# Redesigning a Helical Minibinder Against a Phage Transcriptional Regulator

The target was a phage transcriptional regulator from Enterobacterales, possibly just one domain of it. The binder was an 86-residue helical minibinder.

Target sequence: MSPVQFCKQLNGVNINQVNLFLESRHFLYDAEKDIYKSYVWRVHAYARDKYLTESPYIATTGFRQRQCYKIVLLKKGASWLYQQYLKGKLPMKKDWNGEFTHDKYSQVA

Starting binder sequence: NNLSKEEEEEKEKEENKILEPVLDAGLAYEELVDKGNAKEARKIMTALMITVVSPLIKAGNIRLAMMARDMFMSYIIEGEKAEAKQ

A model of the two together, with the target as the first chain:
Amino acid sequence: MSPVQFCKQLNGVNINQVNLFLESRHFLYDAEKDIYKSYVWRVHAYARDKYLTESPYIATTGFRQRQCYKIVLLKKGASWLYQQYLKGKLPMKKDWNGEFTHDKYSQVA
Amino acid sequence: NNLSKEEEEEKEKEENKILEPVLDAGLAYEELVDKGNAKEARKIMTALMITVVSPLIKAGNIRLAMMARDMFMSYIIEGEKAEAKQ
Repeated sequence: MSPVQFCKQLNGVNINQVNLFLESRHFLYDAEKDIYKSYVWRVHAYARDKYLTESPYIATTGFRQRQCYKIVLLKKGASWLYQQYLKGKLPMKKDWNGEFTHDKYSQVA
Repeated sequence: NNLSKEEEEEKEKEENKILEPVLDAGLAYEELVDKGNAKEARKIMTALMITVVSPLIKAGNIRLAMMARDMFMSYIIEGEKAEAKQ
């Protein structure tokens, strides 16, 4: 489960800003230069395997293959991230209704 | 500037030894600020920052010293914002 997938279950979170939030909190970095290119997110080594981890895979774009990484939220990271949500620290959508609730798909947790 | 995969991994391991405790301290600081202990937590964070950063400067590892300092300052600033809302 990625941080974005986790936050989709949380009412009002701006999912396009979740990885930027994690970068600002020193969990992620953009492996490509911070220019006008698309982000290539990686977990900092000092945060790896504790709060977040990486799941490597091979991506095919046209005629070439590249090593890519899926960001995976670990149990301790999920607990921390949910607490950030309850404290009102996550990036929220402009039309957020102000409620700290979660999707019915996650009610069994 | 063609670092090998092994050289990049060694650099990350060395940075991790320094920066992992900074991350842990920052998260603990945030919890203490949220519980209303911001003044005590800020004193501890400031002392930790000096304890971590000063030896790196003396050893000439200025890049890592500034990375650690920036992380500490980022946590302290966020804690001050959170304290102001209390």

The site on the target combined an aromatic and nonpolar surface (F27, Y46, A47, Y51, W80) with a scatter of positive charge (R25, K50, K87, K89). H26 and A45 completed it. In the starting binder, helix 1 supplied most of the contacts. N16, L19, L23 and L27 covered the nonpolar surface, while D24, E30 and D34 paired with the charges. Helix 3 added M71, S74 and Y75 around H26.

Every structure and every binding outcome below was computed; none was measured at the bench. Each mutant was compared with the working design, the best binder so far, and replaced it only if predicted to bind better.

## 1. N16L/L19W/M71S

Putting N16L/L19W/M71S into the binder made predicted binding go down sharply, so the working design stayed as it was. On helix 1, N16 had touched the target's A45 and Y46 and hydrogen-bonded to the backbone of Y46, and L19 had packed on Y46. M71, on helix 3, had covered H26 and Y46. The mutant's placement was too uncertain to read new contacts. Leucine cannot replace asparagine's side-chain hydrogen bond, which may have contributed, but the three mutations were not separated.

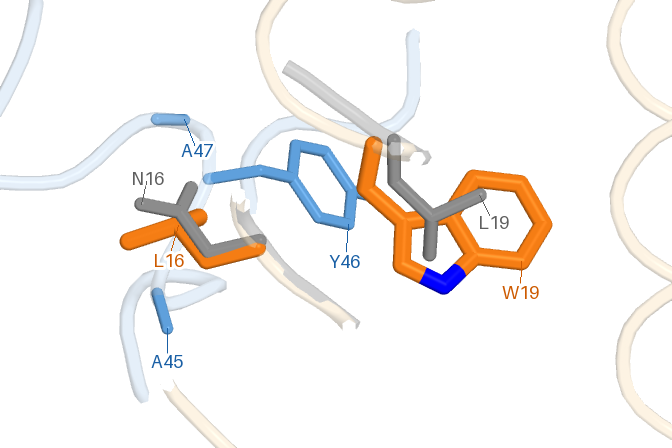
N16L and L19W near target residues A45, Y46 and A47, with the mutant laid onto the earlier design's pose; the old side chains are gray, the new ones orange and the target's residues blue. Each close-up shows one of several predicted models, with close polar atoms joined by dashes; the description keeps to bonds found in a majority of the models.

## 2. L19Y

With L19Y alone, the binder was predicted to hold the target far more loosely, and the mutation was dropped. The residue sits on helix 1, facing the target's Y46. Leucine had packed on that tyrosine, and so did the new tyrosine, so the contact itself does not explain the loss. The larger, partly polar ring may simply have suited this spot less well than compact leucine.

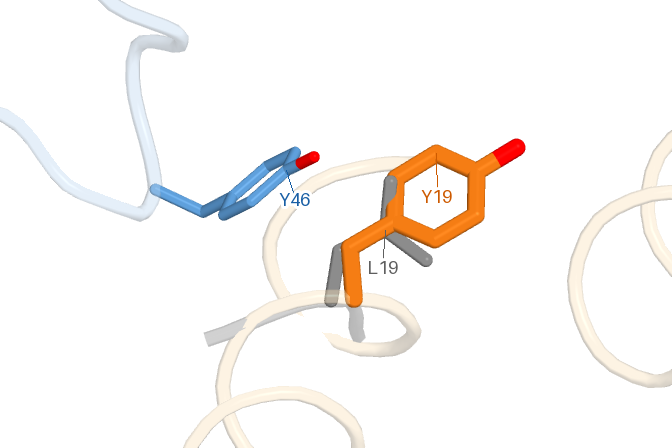
L19Y beside the target's Y46.

## 3. S74K

For the S74K mutant, the predicted affinity declined steeply, and serine was kept. S74, on helix 3, had hydrogen-bonded to the target's H26. Lysine packed against H26 but lost that bond, while N16 gained a hydrogen bond to the backbone of A45. This was a single mutation, so the drop belongs to it. The likely cost was exchanging a small polar partner for a long, charged side chain.

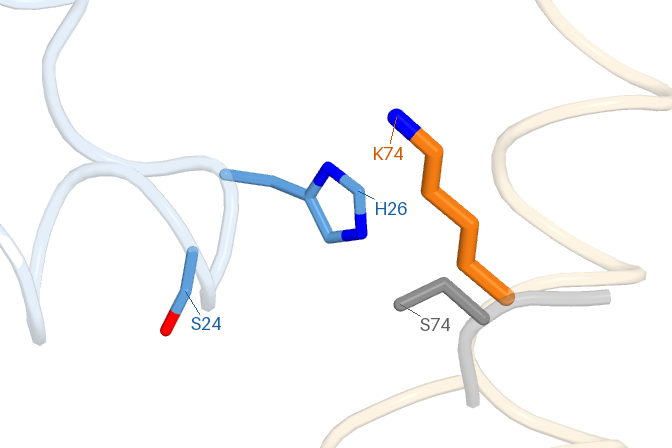
S74K near target residues S24 and H26.

## 4. L23P/D24T/M71K

When L23P/D24T/M71K was introduced, the modelled complex was much weaker, and the working design did not change. On helix 1, L23 had packed on the target's F27, Y46, A47 and Y51, and D24 had formed a salt bridge with K50. M71 had packed on H26 and Y46 from helix 3. No dependable new contacts could be read. Proline commonly disrupts helices, so it may have disturbed helix 1, but the other two changes cannot be excluded.

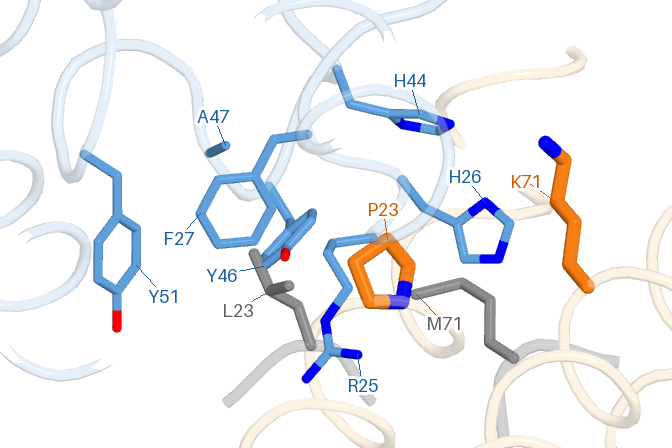
L23P and M71K among target residues R25, H26, F27, H44, Y46, A47 and Y51.

## 5. N16D/L19G/E30P

The N16D/L19G/E30P mutant was built from the working design, and toward the target it was predicted to be by far the weaker binder. It was set aside. All three positions lie on helix 1: N16 had contacted A45 and Y46, L19 had packed on Y46, and E30 had paired with the target's R25. The model did not settle on a trustworthy arrangement. Glycine and proline both tend to weaken helices, a plausible shared cause, though the trial could not divide the blame.

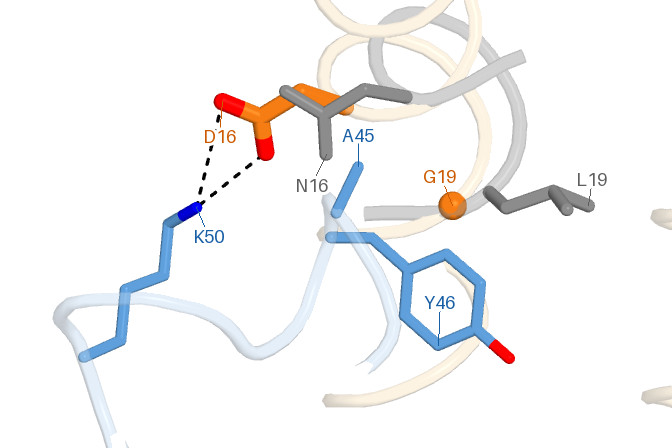
N16D and L19G near target residues A45, Y46 and K50.

## 6. L19F/D34E/M71I

Adding L19F/D34E/M71I sent predicted binding down by a large margin, so none of the three was kept. Yet the main contacts survived. F19 still packed on the target's Y46, E34 kept the salt bridges of D34 to K87 and K89, and I71 still covered H26 and Y46. Y75, on helix 3, moved its packing from H26 to R25. These contacts do not account for so large a loss.

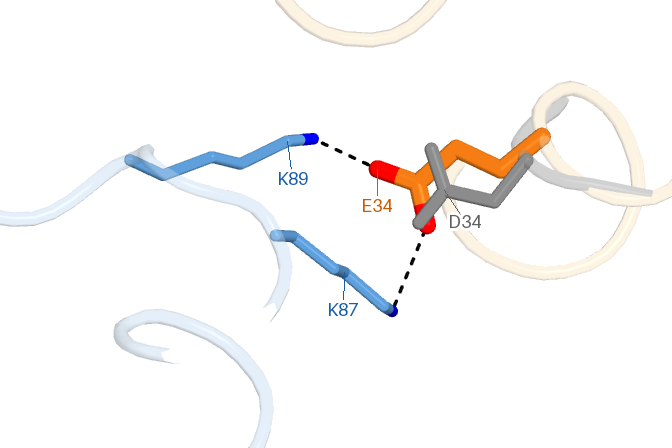
D34E facing target residues K87 and K89.

## 7. L23E/S74Y/Y75H

With L23E/S74Y/Y75H, the binder was predicted to grip the target much more loosely, and the working design stood. L23 had been buried against F27, Y46, A47 and Y51. On helix 3, S74 had hydrogen-bonded to H26 and Y75 had packed on it. The new contacts could not be resolved. A negative charge among those nonpolar and aromatic target residues was a probable liability, but helix 3 had changed too.

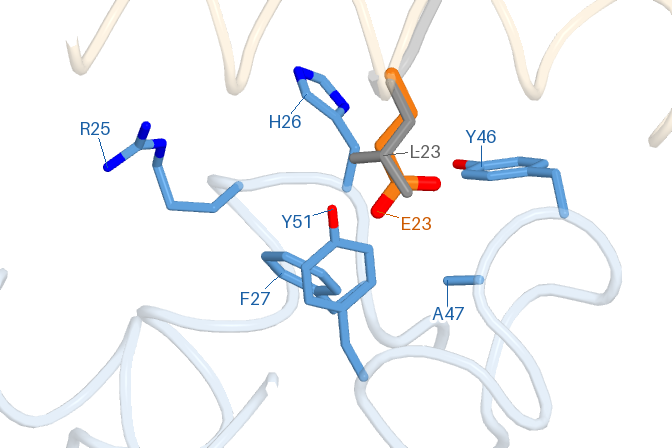
L23E among target residues R25, H26, F27, Y46, A47 and Y51, with the mutant laid onto the earlier design's pose.

## 8. N16D/D34E/S74R

For the N16D/D34E/S74R mutant, the predicted affinity fell heavily, and the mutations were not carried forward. N16 had contacted A45 and Y46, D34 had bridged to K87 and K89, and S74 had hydrogen-bonded to H26. How the replacements met the target remained unclear. Arginine, like the lysine tried earlier, put a long positive side chain where serine had been, which may have hurt; the other two changes remain possible causes.

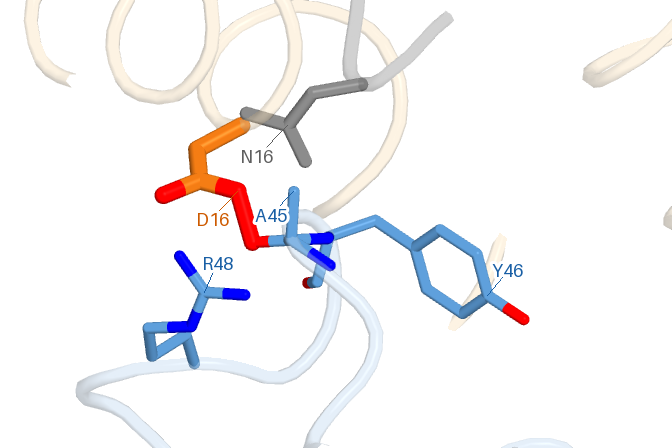
N16D near target residues A45, Y46 and R48.

## 9. N16F/L27Y/D34Q

When N16F/L27Y/D34Q was introduced, the complex was predicted to be much weaker, and the working design remained in place. On helix 1, L27 had packed on the target's F27, Y51 and W80, N16 had bonded to the backbone of Y46, and D34 had paired with K87 and K89. The mutant's contacts were unresolved. Glutamine carries no charge to match those lysines, one likely loss among three simultaneous changes.

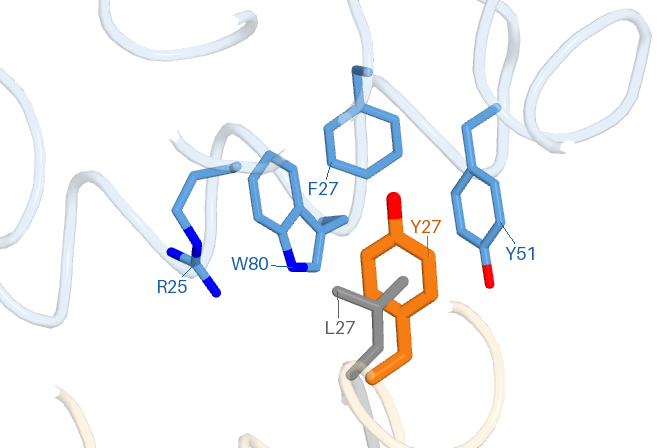
L27Y near target residues R25, F27, Y51 and W80, with the mutant laid onto the earlier design's pose.

## 10. L27D/D34E/Y75M

The L27D/D34E/Y75M mutant, built from the working design, was predicted to be much the weaker binder toward the target, and was dropped. L27 had filled a nonpolar contact with F27, Y51 and W80; D34 had paired with K87 and K89; Y75 had packed on H26. No new contacts could be trusted. Placing a charged aspartate against that aromatic group was probably unfavorable, but its share of the loss is unknown.

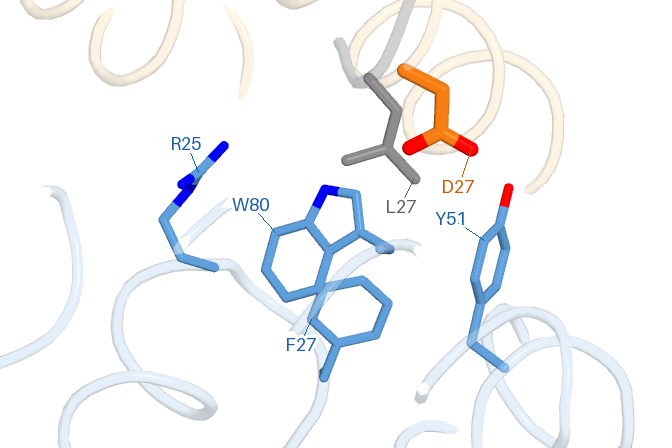
L27D near target residues R25, F27, Y51 and W80, with the mutant laid onto the earlier design's pose.

## 11. E12Y/L23M/E30W

Introducing E12Y/L23M/E30W made predicted binding drop sharply, so the binder reverted to the working design. Y12, early in helix 1, kept the contact with A45 and added packing and a hydrogen bond to the target's R48. M23 lost contact with Y51, and L27 lost F27. W30 packed on R25 but could not keep glutamate's salt bridge. That lost charge pairing may have outweighed the gains, although the effects were not isolated.

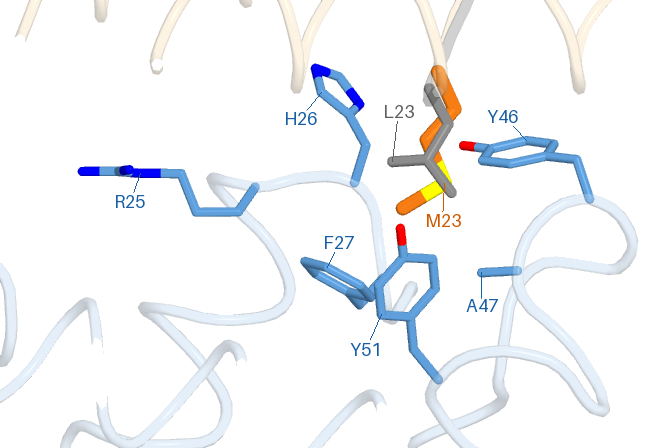
L23M among target residues R25, H26, F27, Y46, A47 and Y51.

## 12. E20L/D24E/E31D

With E20L/D24E/E31D, the binder was predicted to hold the target more tightly, and all three mutations entered the working design. All are on helix 1. E20 had made only marginal contact, whereas L20 packed on the target's Y46 and K50. E24 kept the salt bridge to K50 and added another to K76 plus a hydrogen bond to Y51. D31 paired with K87, where E31 had made no lasting contact. N16 also gained a bond to the backbone of A45. The added contacts plausibly helped together; no single mutation can claim the gain.

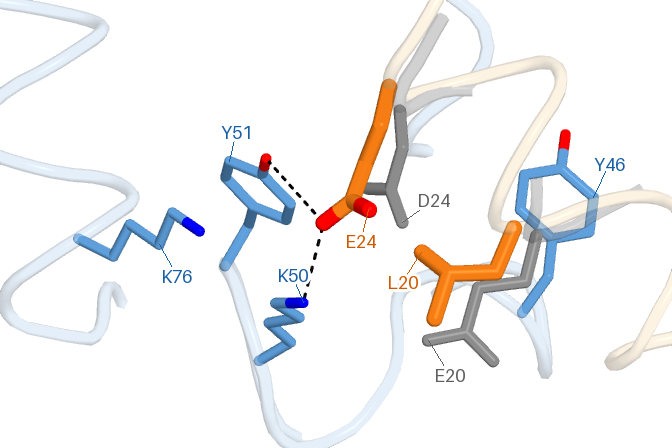
D24E and E20L near target residues Y46, K50, Y51 and K76.

## 13. L20E/D31E/D34S

For the L20E/D31E/D34S mutant, the predicted affinity declined clearly, and the updated working design was retained. E20 exchanged leucine's packing on Y46 and K50 for a salt bridge with K50. E31 still paired with K87. S34 lost both of aspartate's salt bridges, to K87 and K89, and hardly met the target. Losing a negative charge opposite two lysines was a likely cost, though the change at 20 may also have mattered.

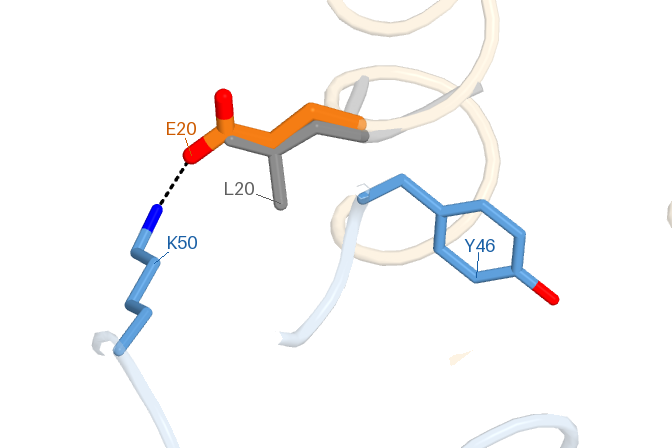
L20E near target residues Y46 and K50.

## 14. N16I/L27Y/S74A

When N16I/L27Y/S74A was introduced, the modelled complex became far weaker, and the mutations were rejected. I16 still packed on A45 and Y46 but lost asparagine's hydrogen bonds to their backbones. Y27 kept its contacts with F27, Y51 and W80. A74 lost serine's hydrogen bond to H26. Elsewhere, L23 lost F27, E24 lost K76, and Y75 lost its bond to the backbone of R25. The missing polar links may explain part of the drop.

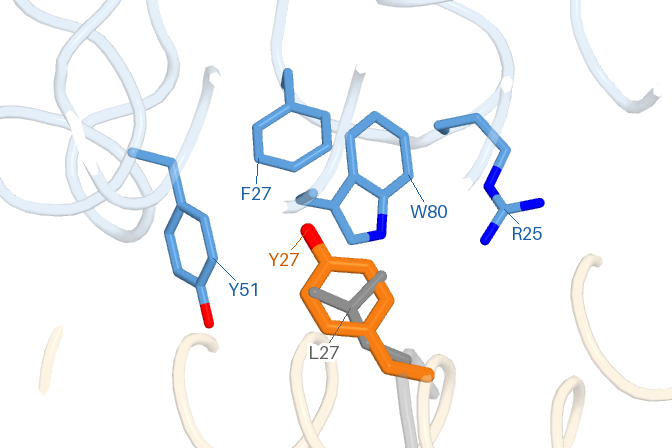
L27Y near target residues R25, F27, Y51 and W80.

## 15. D31Q/D34E/M71Y

The D31Q/D34E/M71Y mutant came from the working design and was predicted to be a far weaker binder toward the target, so nothing was carried forward. D31 had paired with K87, D34 with K87 and K89, and M71 had packed on H26 and Y46. The mutant's interface could not be defined with confidence. Glutamine's lack of charge would remove the attraction to K87, a possible contributor alongside the change on helix 3.

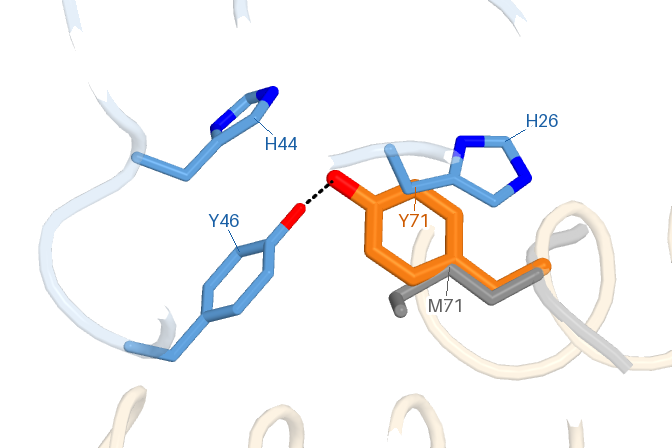
M71Y near target residues H26, H44 and Y46.

## 16. L20W/L23Y/Y75T

Making L20W/L23Y/Y75T in the binder lowered predicted binding greatly, and the working design held. L20 had packed on Y46 and K50, and L23 on F27, Y46 and Y51. Y75 had packed on H26 and hydrogen-bonded to the backbone of R25. The replacements had no reliable placement. Two larger aromatic side chains on helix 1 may have been hard to accommodate, but the loss of Y75 was not tested separately.

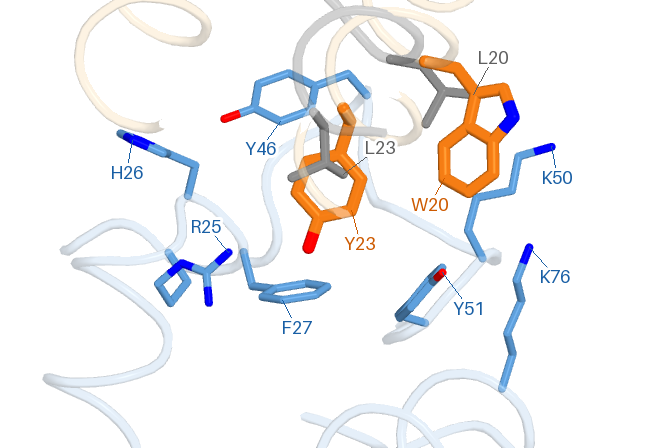
L23Y and L20W among target residues R25, H26, F27, Y46, K50, Y51 and K76.

## 17. L20I/E30D/Y75M

With L20I/E30D/Y75M, binding to the target was predicted to be plainly looser, and the mutations were left out. I20 kept Y46 but lost K50. D30 retained the salt bridge with R25 without glutamate's packing. M75 still packed on H26 but lost tyrosine's bond to the backbone of R25; methionine has no hydroxyl, so this was one likely cost. E24 also lost K76, and S74 lost its packing on H26.

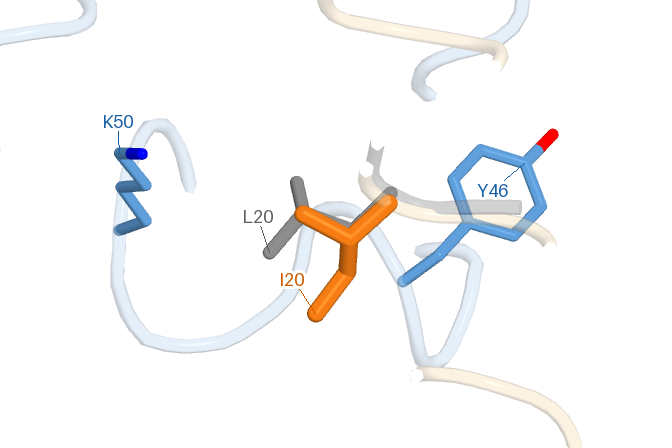
L20I near target residues Y46 and K50.

## 18. E78M

For the E78M mutant, the predicted affinity improved, and the mutation joined the working design. E78, on helix 3, had only grazed the target's R25 despite its opposite charge. M78 packed on R25, Y75 began packing there too, and D34 gained packing on K89. As a single mutation, E78M can be credited with the predicted gain. Methionine's long, nonpolar side chain probably made better use of this edge than glutamate had.

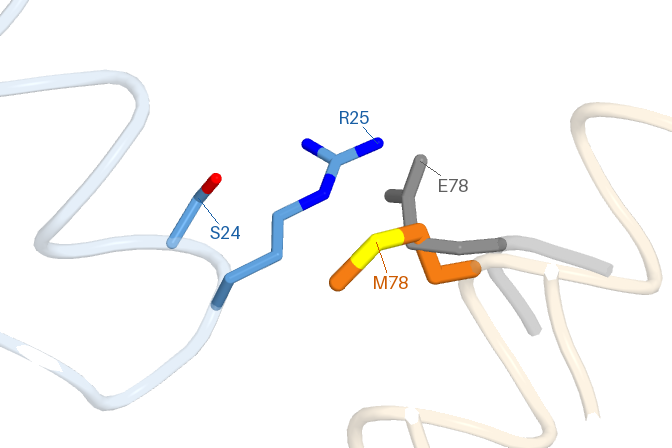
E78M near target residues S24 and R25.

## 19. E6K/G36K/M45F

When E6K/G36K/M45F was introduced, the complex was predicted to be no different, so the working design was left unchanged. E6 on helix 1, G36 in a loop and M45 on helix 2 had no lasting contact with the target, and neither did their replacements. Small shifts appeared elsewhere: E30 gained packing on K89, while L23 lost Y51. The lack of direct contact fits the neutral result.

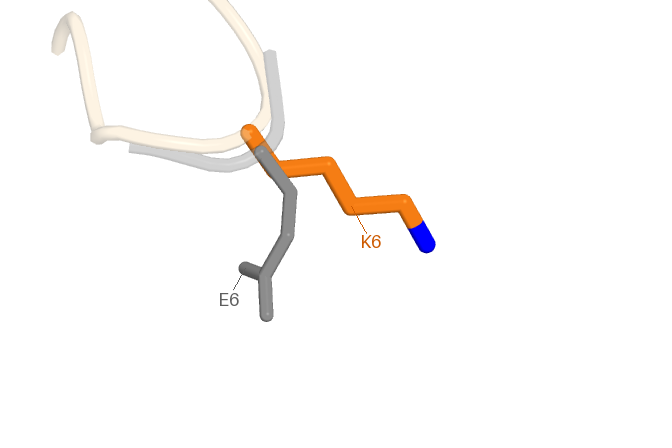
E6K, with no target residue close enough to be drawn.

## The final design

The best design overall was the E78M mutant, which also carried E20L/D24E/E31D. It was predicted to bind better than the starting binder.

Final binder sequence: NNLSKEEEEEKEKEENKILLPVLEAGLAYEDLVDKGNAKEARKIMTALMITVVSPLIKAGNIRLAMMARDMFMSYIIMGEKAEAKQ

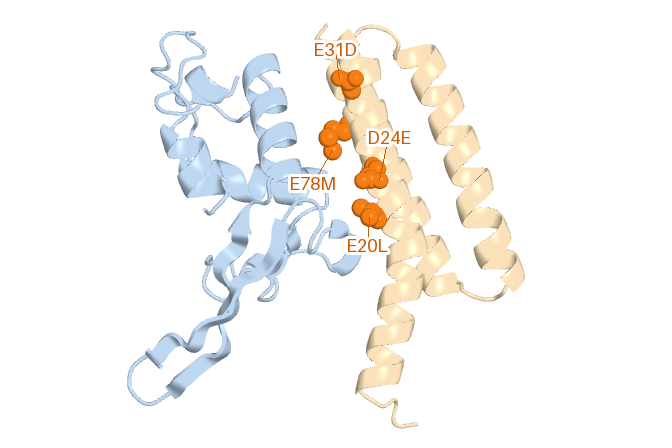
The whole final complex, with the target in pale blue, the binder in pale orange and the side chains that differ from the start as orange spheres.

## What this target wants from a binder

The predictions favor a nonpolar stripe on helix 1. L19, L20, L23 and L27 met the target's Y46, F27, Y51 and W80, and no replacement tried at these positions after leucine was in place helped. Only L19Y was tested alone; the rest came in groups. Aromatic substitutes sometimes kept the same contacts and still fared badly, so contact alone is a poor guide.

Beside that stripe, the predictions favor acids facing the target's basic residues: E24 toward K76, E30 toward R25, D31 toward K87, and D34 toward K87 and K89. Uncharged replacements at these positions appeared only in weaker mutants. Side-chain length may matter too, but D34E always came with other changes.

N16 is best kept as a polar residue able to bond to the backbones of A45 and Y46, though aspartate did not succeed in its groups. On helix 3, the predictions favor M71 against H26 and Y46, small S74 bonding to H26, Y75 reaching H26 and R25, and nonpolar M78 on R25. The clearest warning there is against lysine at 74.

Proline within helix 1 and charge in the nonpolar stripe are best avoided, although both were tested only in combination. Positions away from the interface, such as 6, 36 and 45, appear to offer little leverage.